Fitting a nanobody to a helical face of a HEPN domain protein

This site asks a binder to cover aromatic side chains while satisfying the charged ones beside them. It lies mostly on helices of a HEPN domain-containing protein from unclassified Anaerolineae, where phenylalanines and tyrosines sit among acids and bases that are costly to bury without a partner. Every structure and every statement about binding here comes from computational prediction, not measurement.

Target: MINIEKHVAYWRDTATKDLQFAERLINRDQEIAYGLFFVHLSLEKAIKAHVCKQTKQIPPRIHNLLALAKLGEVGLSQEQRDYCTKMNLYNIEGRYPDMYFPQPSLEKAQEYLATAKEMITWLLNQL

Starting nanobody: DVQLVESGGGLVQPGGSLRLSCAASESISSNDHLAWYRQGPGEQRELVAVIMPGDRTLYADSVKGRFTISRDNAKNMVYLLMSNLRPEDTAVYYCNRGSDDPWGQGTQVTVSS

Backbone model:
Amino acid sequence: MINIEKHVAYWRDTATKDLQFAERLINRDQEIAYGLFFVHLSLEKAIKAHVCKQTKQIPPRIHNLLALAKLGEVGLSQEQRDYCTKMNLYNIEGRYPDMYFPQPSLEKAQEYLATAKEMITWLLNQL
Amino acid sequence: DVQLVESGGGLVQPGGSLRLSCAASESISSNDHLAWYRQGPGEQRELVAVIMPGDRTLYADSVKGRFTISRDNAKNMVYLLMSNLRPEDTAVYYCNRGSDDPWGQGTQVTVSS
Repeated sequence: MINIEKHVAYWRDTATKDLQFAERLINRDQEIAYGLFFVHLSLEKAIKAHVCKQTKQIPPRIHNLLALAKLGEVGLSQEQRDYCTKMNLYNIEGRYPDMYFPQPSLEKAQEYLATAKEMITWLLNQL
Repeated sequence: DVQLVESGGGLVQPGGSLRLSCAASESISSNDHLAWYRQGPGEQRELVAVIMPGDRTLYADSVKGRFTISRDNAKNMVYLLMSNLRPEDTAVYYCNRGSDDPWGQGTQVTVSS
């Protein structure tokens, strides 16, 4: 039997660490592209915690936030779905974000970061 | 609190190699992100490499294929192996966890013929 509580804790804890790192990259270092990659990764891991808890299995190696939310049976609002669609653009599995999409302004990146903080808090409180 | 001390810099010819070390004063969690940054003359400090939980790595485009970040958690060490060095790699190199920890003194790498 897989230790589900330990795996859920792993996804929760590393999601929190990713978000903290993303904040430093965006706000302190002005490394916007790398920061937004870690914003996406933190959301992915927070949702994978739900997938792990819901399915009692190790989450699949997919990066689409909406697909993961469906697997984890996370009921997202339309605003949350729209946000996740935008943040999927910063998944760099197999590519660098700055190679394929214009880098957003610092102000816009900070808005995405603030929204991620709210969404991750909401996700983790439901675990 | 954790102090991160960089070492291993020096003067090297183009095409040469160096290994930078970053010593932590306390245990490094396997869940921490550890990063190398660099700051060239008159330039803004920039991210060079990150090692993430699960030892997944990420590199700046300018160093990809030439630099390798690694860690040894048992020794509280982070390393940056730099190969095929170029004059534009000349910089002070810094190690940081991306926490509230202050920047260290860094270690100077100079690539010059």

Numbering is sequential along each chain, not by an antibody scheme. The binder's three loops and its framework both meet the target, with framework Y37 on target D29, L47 on target E31 and Y34, and W103 on target R28. All mutations are in the binder, and each mutant is compared with its parent, the best design so far.

L58Y changes a CDR2 leucine that rests against target Y34 and F37. The mutant is predicted to perform far worse than the parent, and no reliable bound arrangement emerges. A rigid ring may not fit where the branched leucine does.

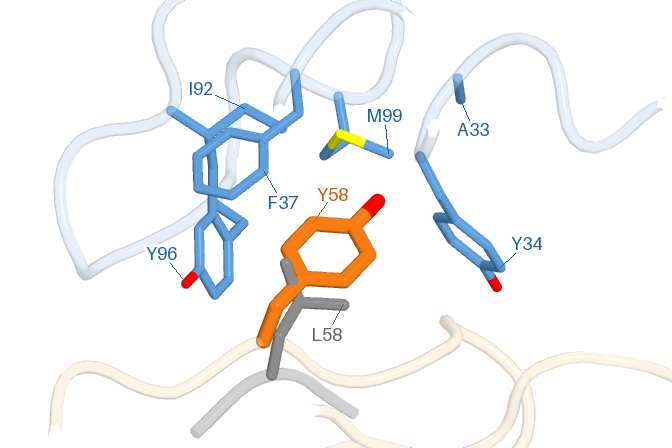
L58Y near target Y34 and F37, with the old side chain gray, the new one orange and target residues blue. Throughout, dashed lines are the polar contacts of just the one model drawn; the text follows the consensus of the predictions, so the two can differ.

G98D adds an acid to CDR3, where glycine grazes target Q20, F21, R24 and R28. Predicted binding is worse. The aspartate forms a salt bridge with target K17, but this apparently does not repay the loss of glycine's small size or flexibility.

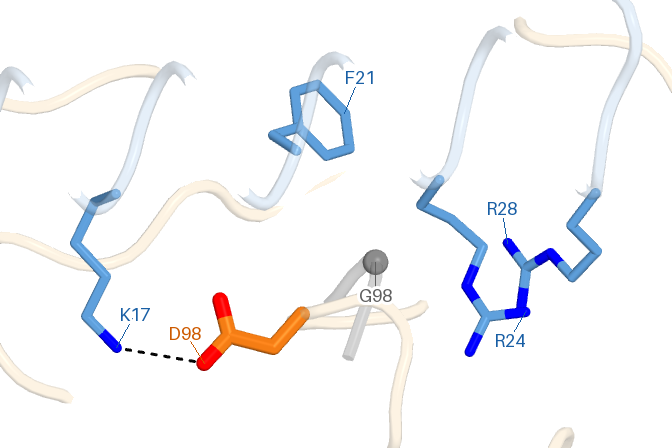
G98D with target K17, F21, R24 and R28.

A35F enlarges a CDR1 alanine that just reaches target F21. The computed affinity is severely compromised, and the complex cannot be placed with confidence. There is probably too little room for another ring.

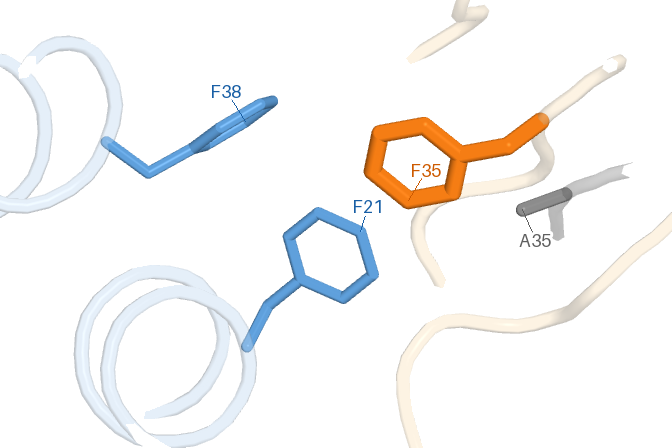
A35F with target F21 and F38.

G98T puts a neutral, branched residue in place of the glycine near target F21 and R24. The mutant is expected to bind far less tightly, and its docking is uncertain. With aspartate also unfavorable, the likely problem is having a side chain here, whatever its charge.

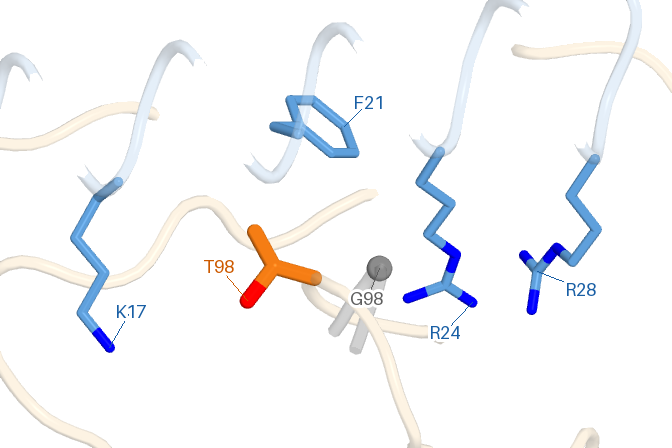
G98T with target K17, F21, R24 and R28.

D32E lengthens the CDR1 acid that pairs with target K17. The predicted verdict is strongly unfavorable, with no dependable model of the complex. Since the charge is unchanged, the salt bridge or the loop's shape seems to need aspartate's shorter reach.

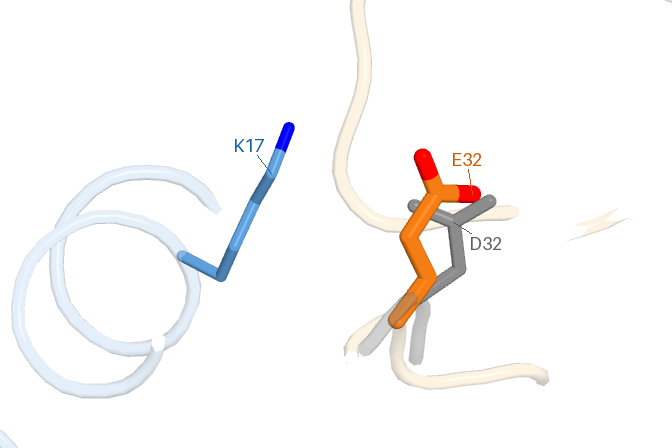
D32E with target K17.

R56N replaces the CDR2 arginine that forms a salt bridge with target E93. Modelled affinity falls sharply, and the binder finds no clear position. Asparagine lacks both the charge and the length of arginine, and either could matter.

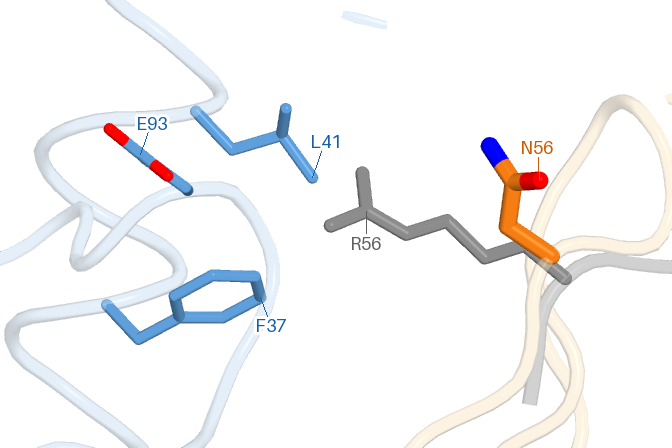
R56N with target F37, L41 and E93.

P53Q alters a CDR2 proline lying against target T14. This mutant is computed to do much worse than the parent and yields no trustworthy complex. Proline plausibly supplies a compact contact and a backbone constraint that glutamine cannot.

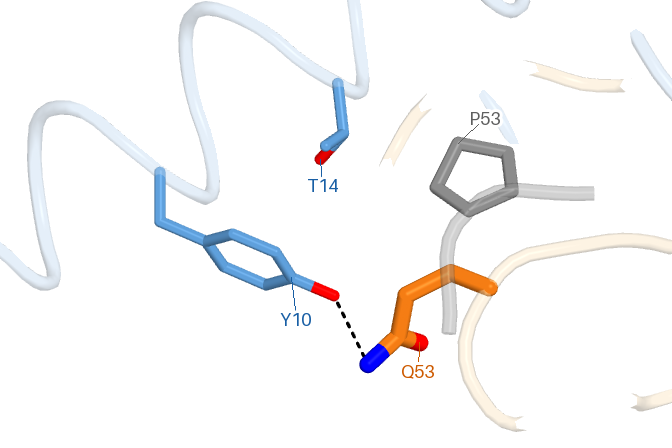
P53Q with target Y10 and T14.

D100W exchanges the CDR3 aspartate paired with target R24 for a large aromatic. Binding is predicted to be far worse, with the binding mode unresolved. The lost charge, the added bulk or both could be responsible.

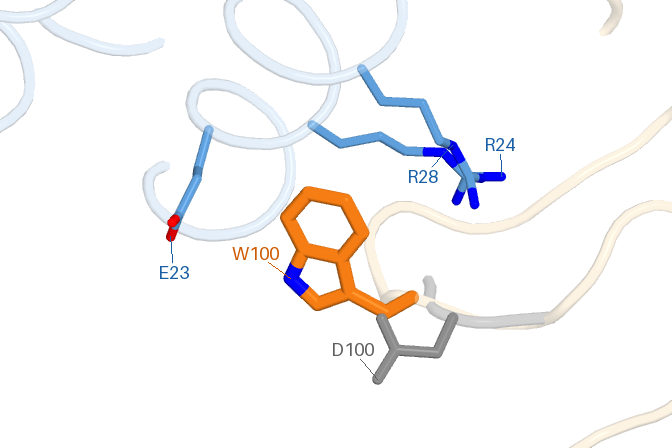
D100W with target E23, R24 and R28.

R97I replaces a CDR3 arginine that only brushes target F21. The expected affinity is compromised. Isoleucine makes no lasting target contact, and the binder shifts, losing the packing of its Y37 on target D29 and its L47 on target E31. The arginine may therefore help position the binder indirectly.

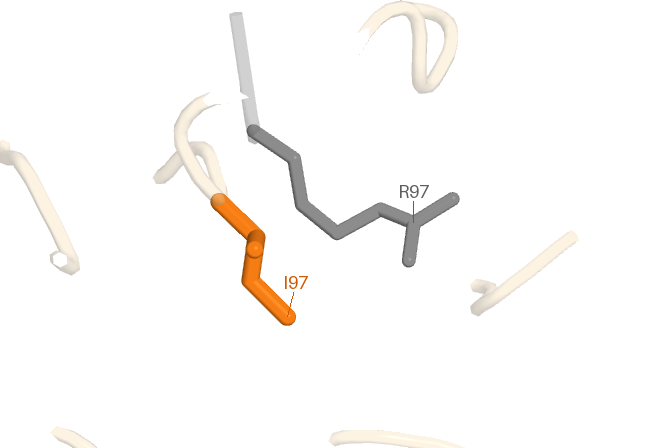
R97I, with no target residue near enough to draw.

D101T removes a CDR3 acid in glancing contact with target R28. The binder is predicted to hold the target more tightly, and this mutant becomes the parent. T101 makes a backbone hydrogen bond to target R24. Such a bond does not require threonine, so the benefit may come from the loop settling differently without the aspartate.

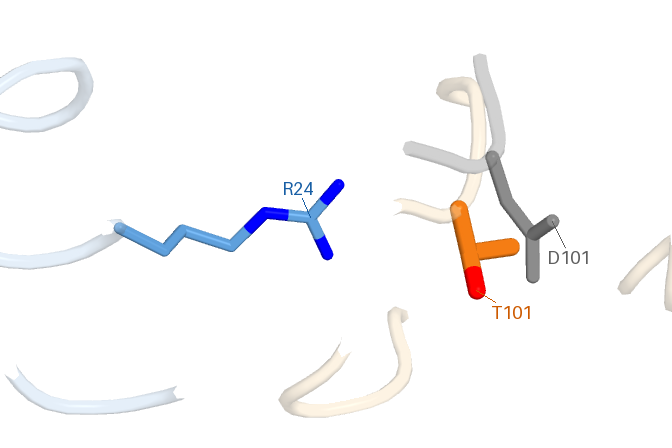
D101T with target R24.

G98D is now made on the D101T parent, where the glycine lightly touches target Q20, F21 and R24. The computed verdict is strongly unfavorable, and this time there is no credible bound structure. The apparent need for glycine persists in the altered loop.

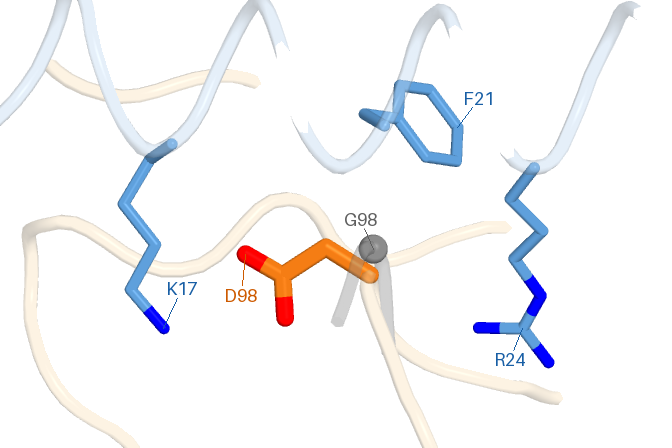
G98D on the D101T parent, with target K17, F21 and R24.

P53M puts a flexible nonpolar chain in place of the proline on target T14. Predicted affinity drops steeply, leaving the binder's placement in doubt. Polar and nonpolar replacements both fare badly, which points to proline's shape or rigidity.

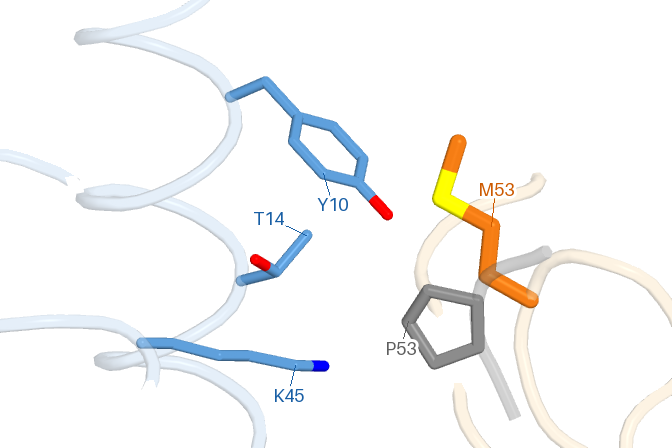
P53M with target Y10, T14 and K45.

S99A strips the hydroxyl from a CDR3 serine that makes a backbone hydrogen bond to target R24. The mutant performs far worse than the parent in the prediction. Alanine only skims target Q20 and R24, and the bond is gone. The hydroxyl may help hold the loop in its bonding conformation.

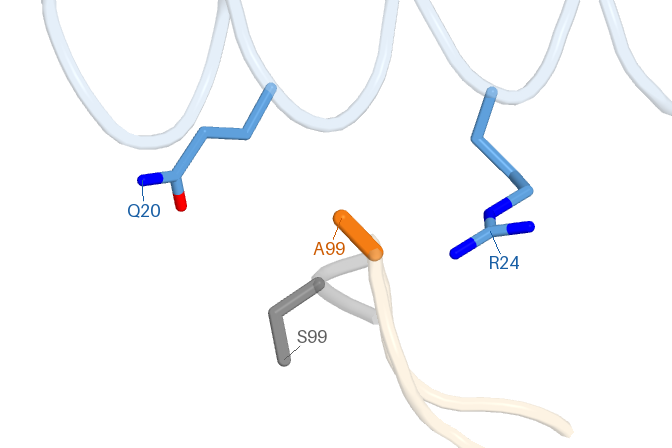
S99A with target Q20 and R24.

H33N shrinks a CDR1 histidine that lies against target K17, D18, F21 and F38 and hydrogen-bonds to D18. Modelled binding is far better, and the mutation joins D101T in the parent. Asparagine keeps the bond to D18 and the packing on F21 but gives up the rest. Meanwhile binder N31 gains a hydrogen bond to target D13, and binder N31 and P53 both come to rest on target Y10. The smaller residue probably lets CDR1 and CDR2 seat more closely on that helix.

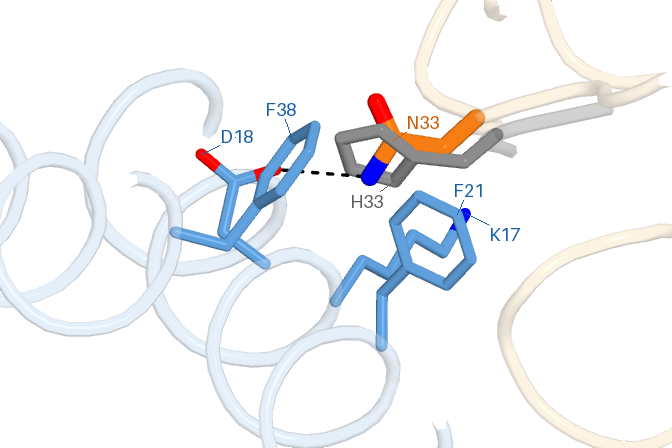
H33N with target K17, D18, F21 and F38.

L58F introduces a ring for the leucine that, in this parent, sits on target F37. The predicted affinity is badly compromised, and phenylalanine keeps no consistent contact with the target. This suggests that the earlier tyrosine also suffered from its ring, not just its hydroxyl.

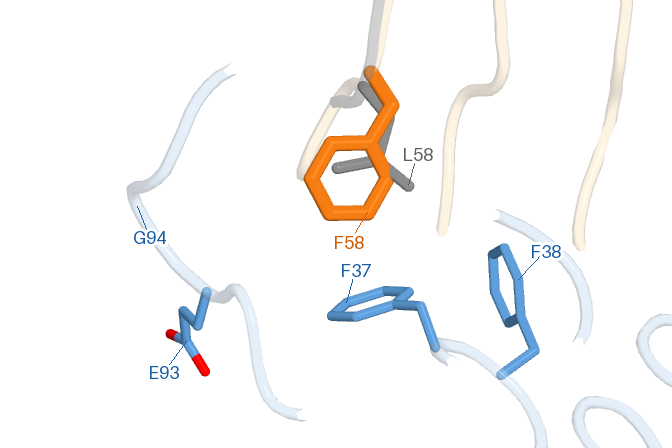
L58F with target F37, F38, E93 and G94.

T101A trims the threonine that makes a backbone hydrogen bond to target R24. The mutant is expected to bind about as tightly as the parent, which is retained. Alanine merely grazes target R24 and R28, and binder R56 loses its salt bridge to target E93. Neither bond looks indispensable here, so the D101T gain may owe more to removing aspartate, and the R56N penalty may involve more than its salt bridge.

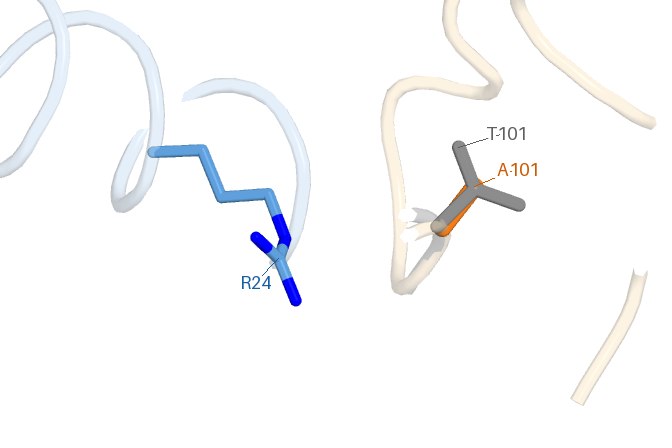
T101A with target R24.

D100E lengthens an acid that by now only just touches target R24. The computed verdict is neutral, and the parent stays. Glutamate touches R24 just as lightly, while the backbone bond from binder T101 to that arginine is lost. Set beside tryptophan, tried on the starting design, this suggests that either acid serves where a bulky ring does not.

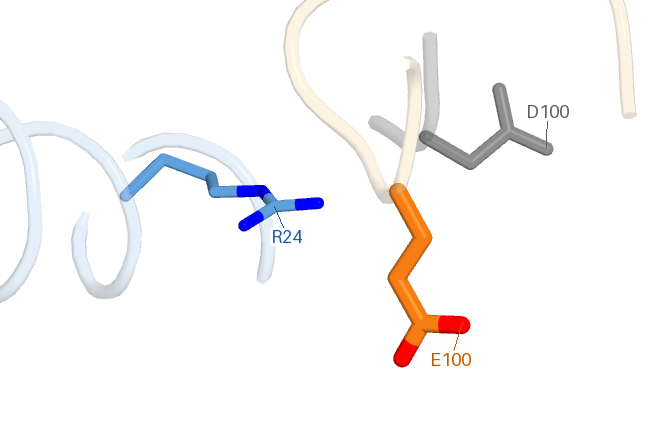
D100E with target R24.

The best design is H33N+D101T, predicted to bind far better than the start and with a confidently modelled interface.

Final nanobody: DVQLVESGGGLVQPGGSLRLSCAASESISSNDNLAWYRQGPGEQRELVAVIMPGDRTLYADSVKGRFTISRDNAKNMVYLLMSNLRPEDTAVYYCNRGSDTPWGQGTQVTVSS

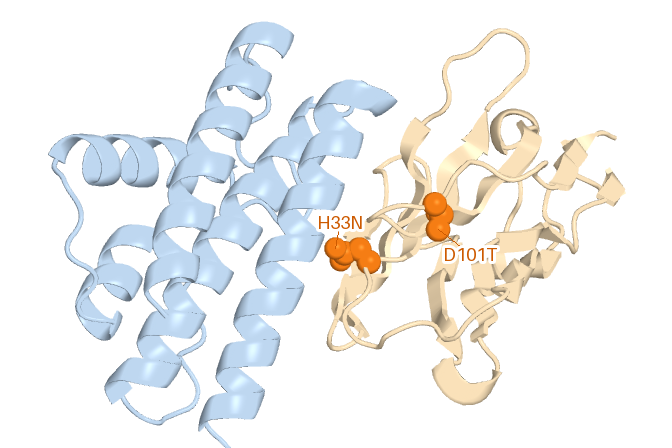
The final complex, with the target pale blue, the binder pale orange and the changed side chains at 33 and 101 as orange spheres.

Against this target, the predictions favor compact side chains that allow a close approach. In CDR1, that means asparagine at 33 facing target D18 and F21, aspartate at 32 for target K17, and a small residue at 35. In CDR2, they favor proline at 53 on target Y10 and T14, arginine at 56 near target E93, and leucine at 58 on target F37. Binder N31, V50 and M52 and framework Y37, L47 and W103 also carry the modelled interface, though none was varied.

In CDR3, near target Q20, R24 and R28, the predictions favor arginine at 97, glycine at 98, serine at 99, either acid at 100, and a small neutral residue at 101. They weigh against aromatic rings at 35, 58 and 100, longer chains at 32 and 53, and added side chains at 98, even one that makes a new salt bridge.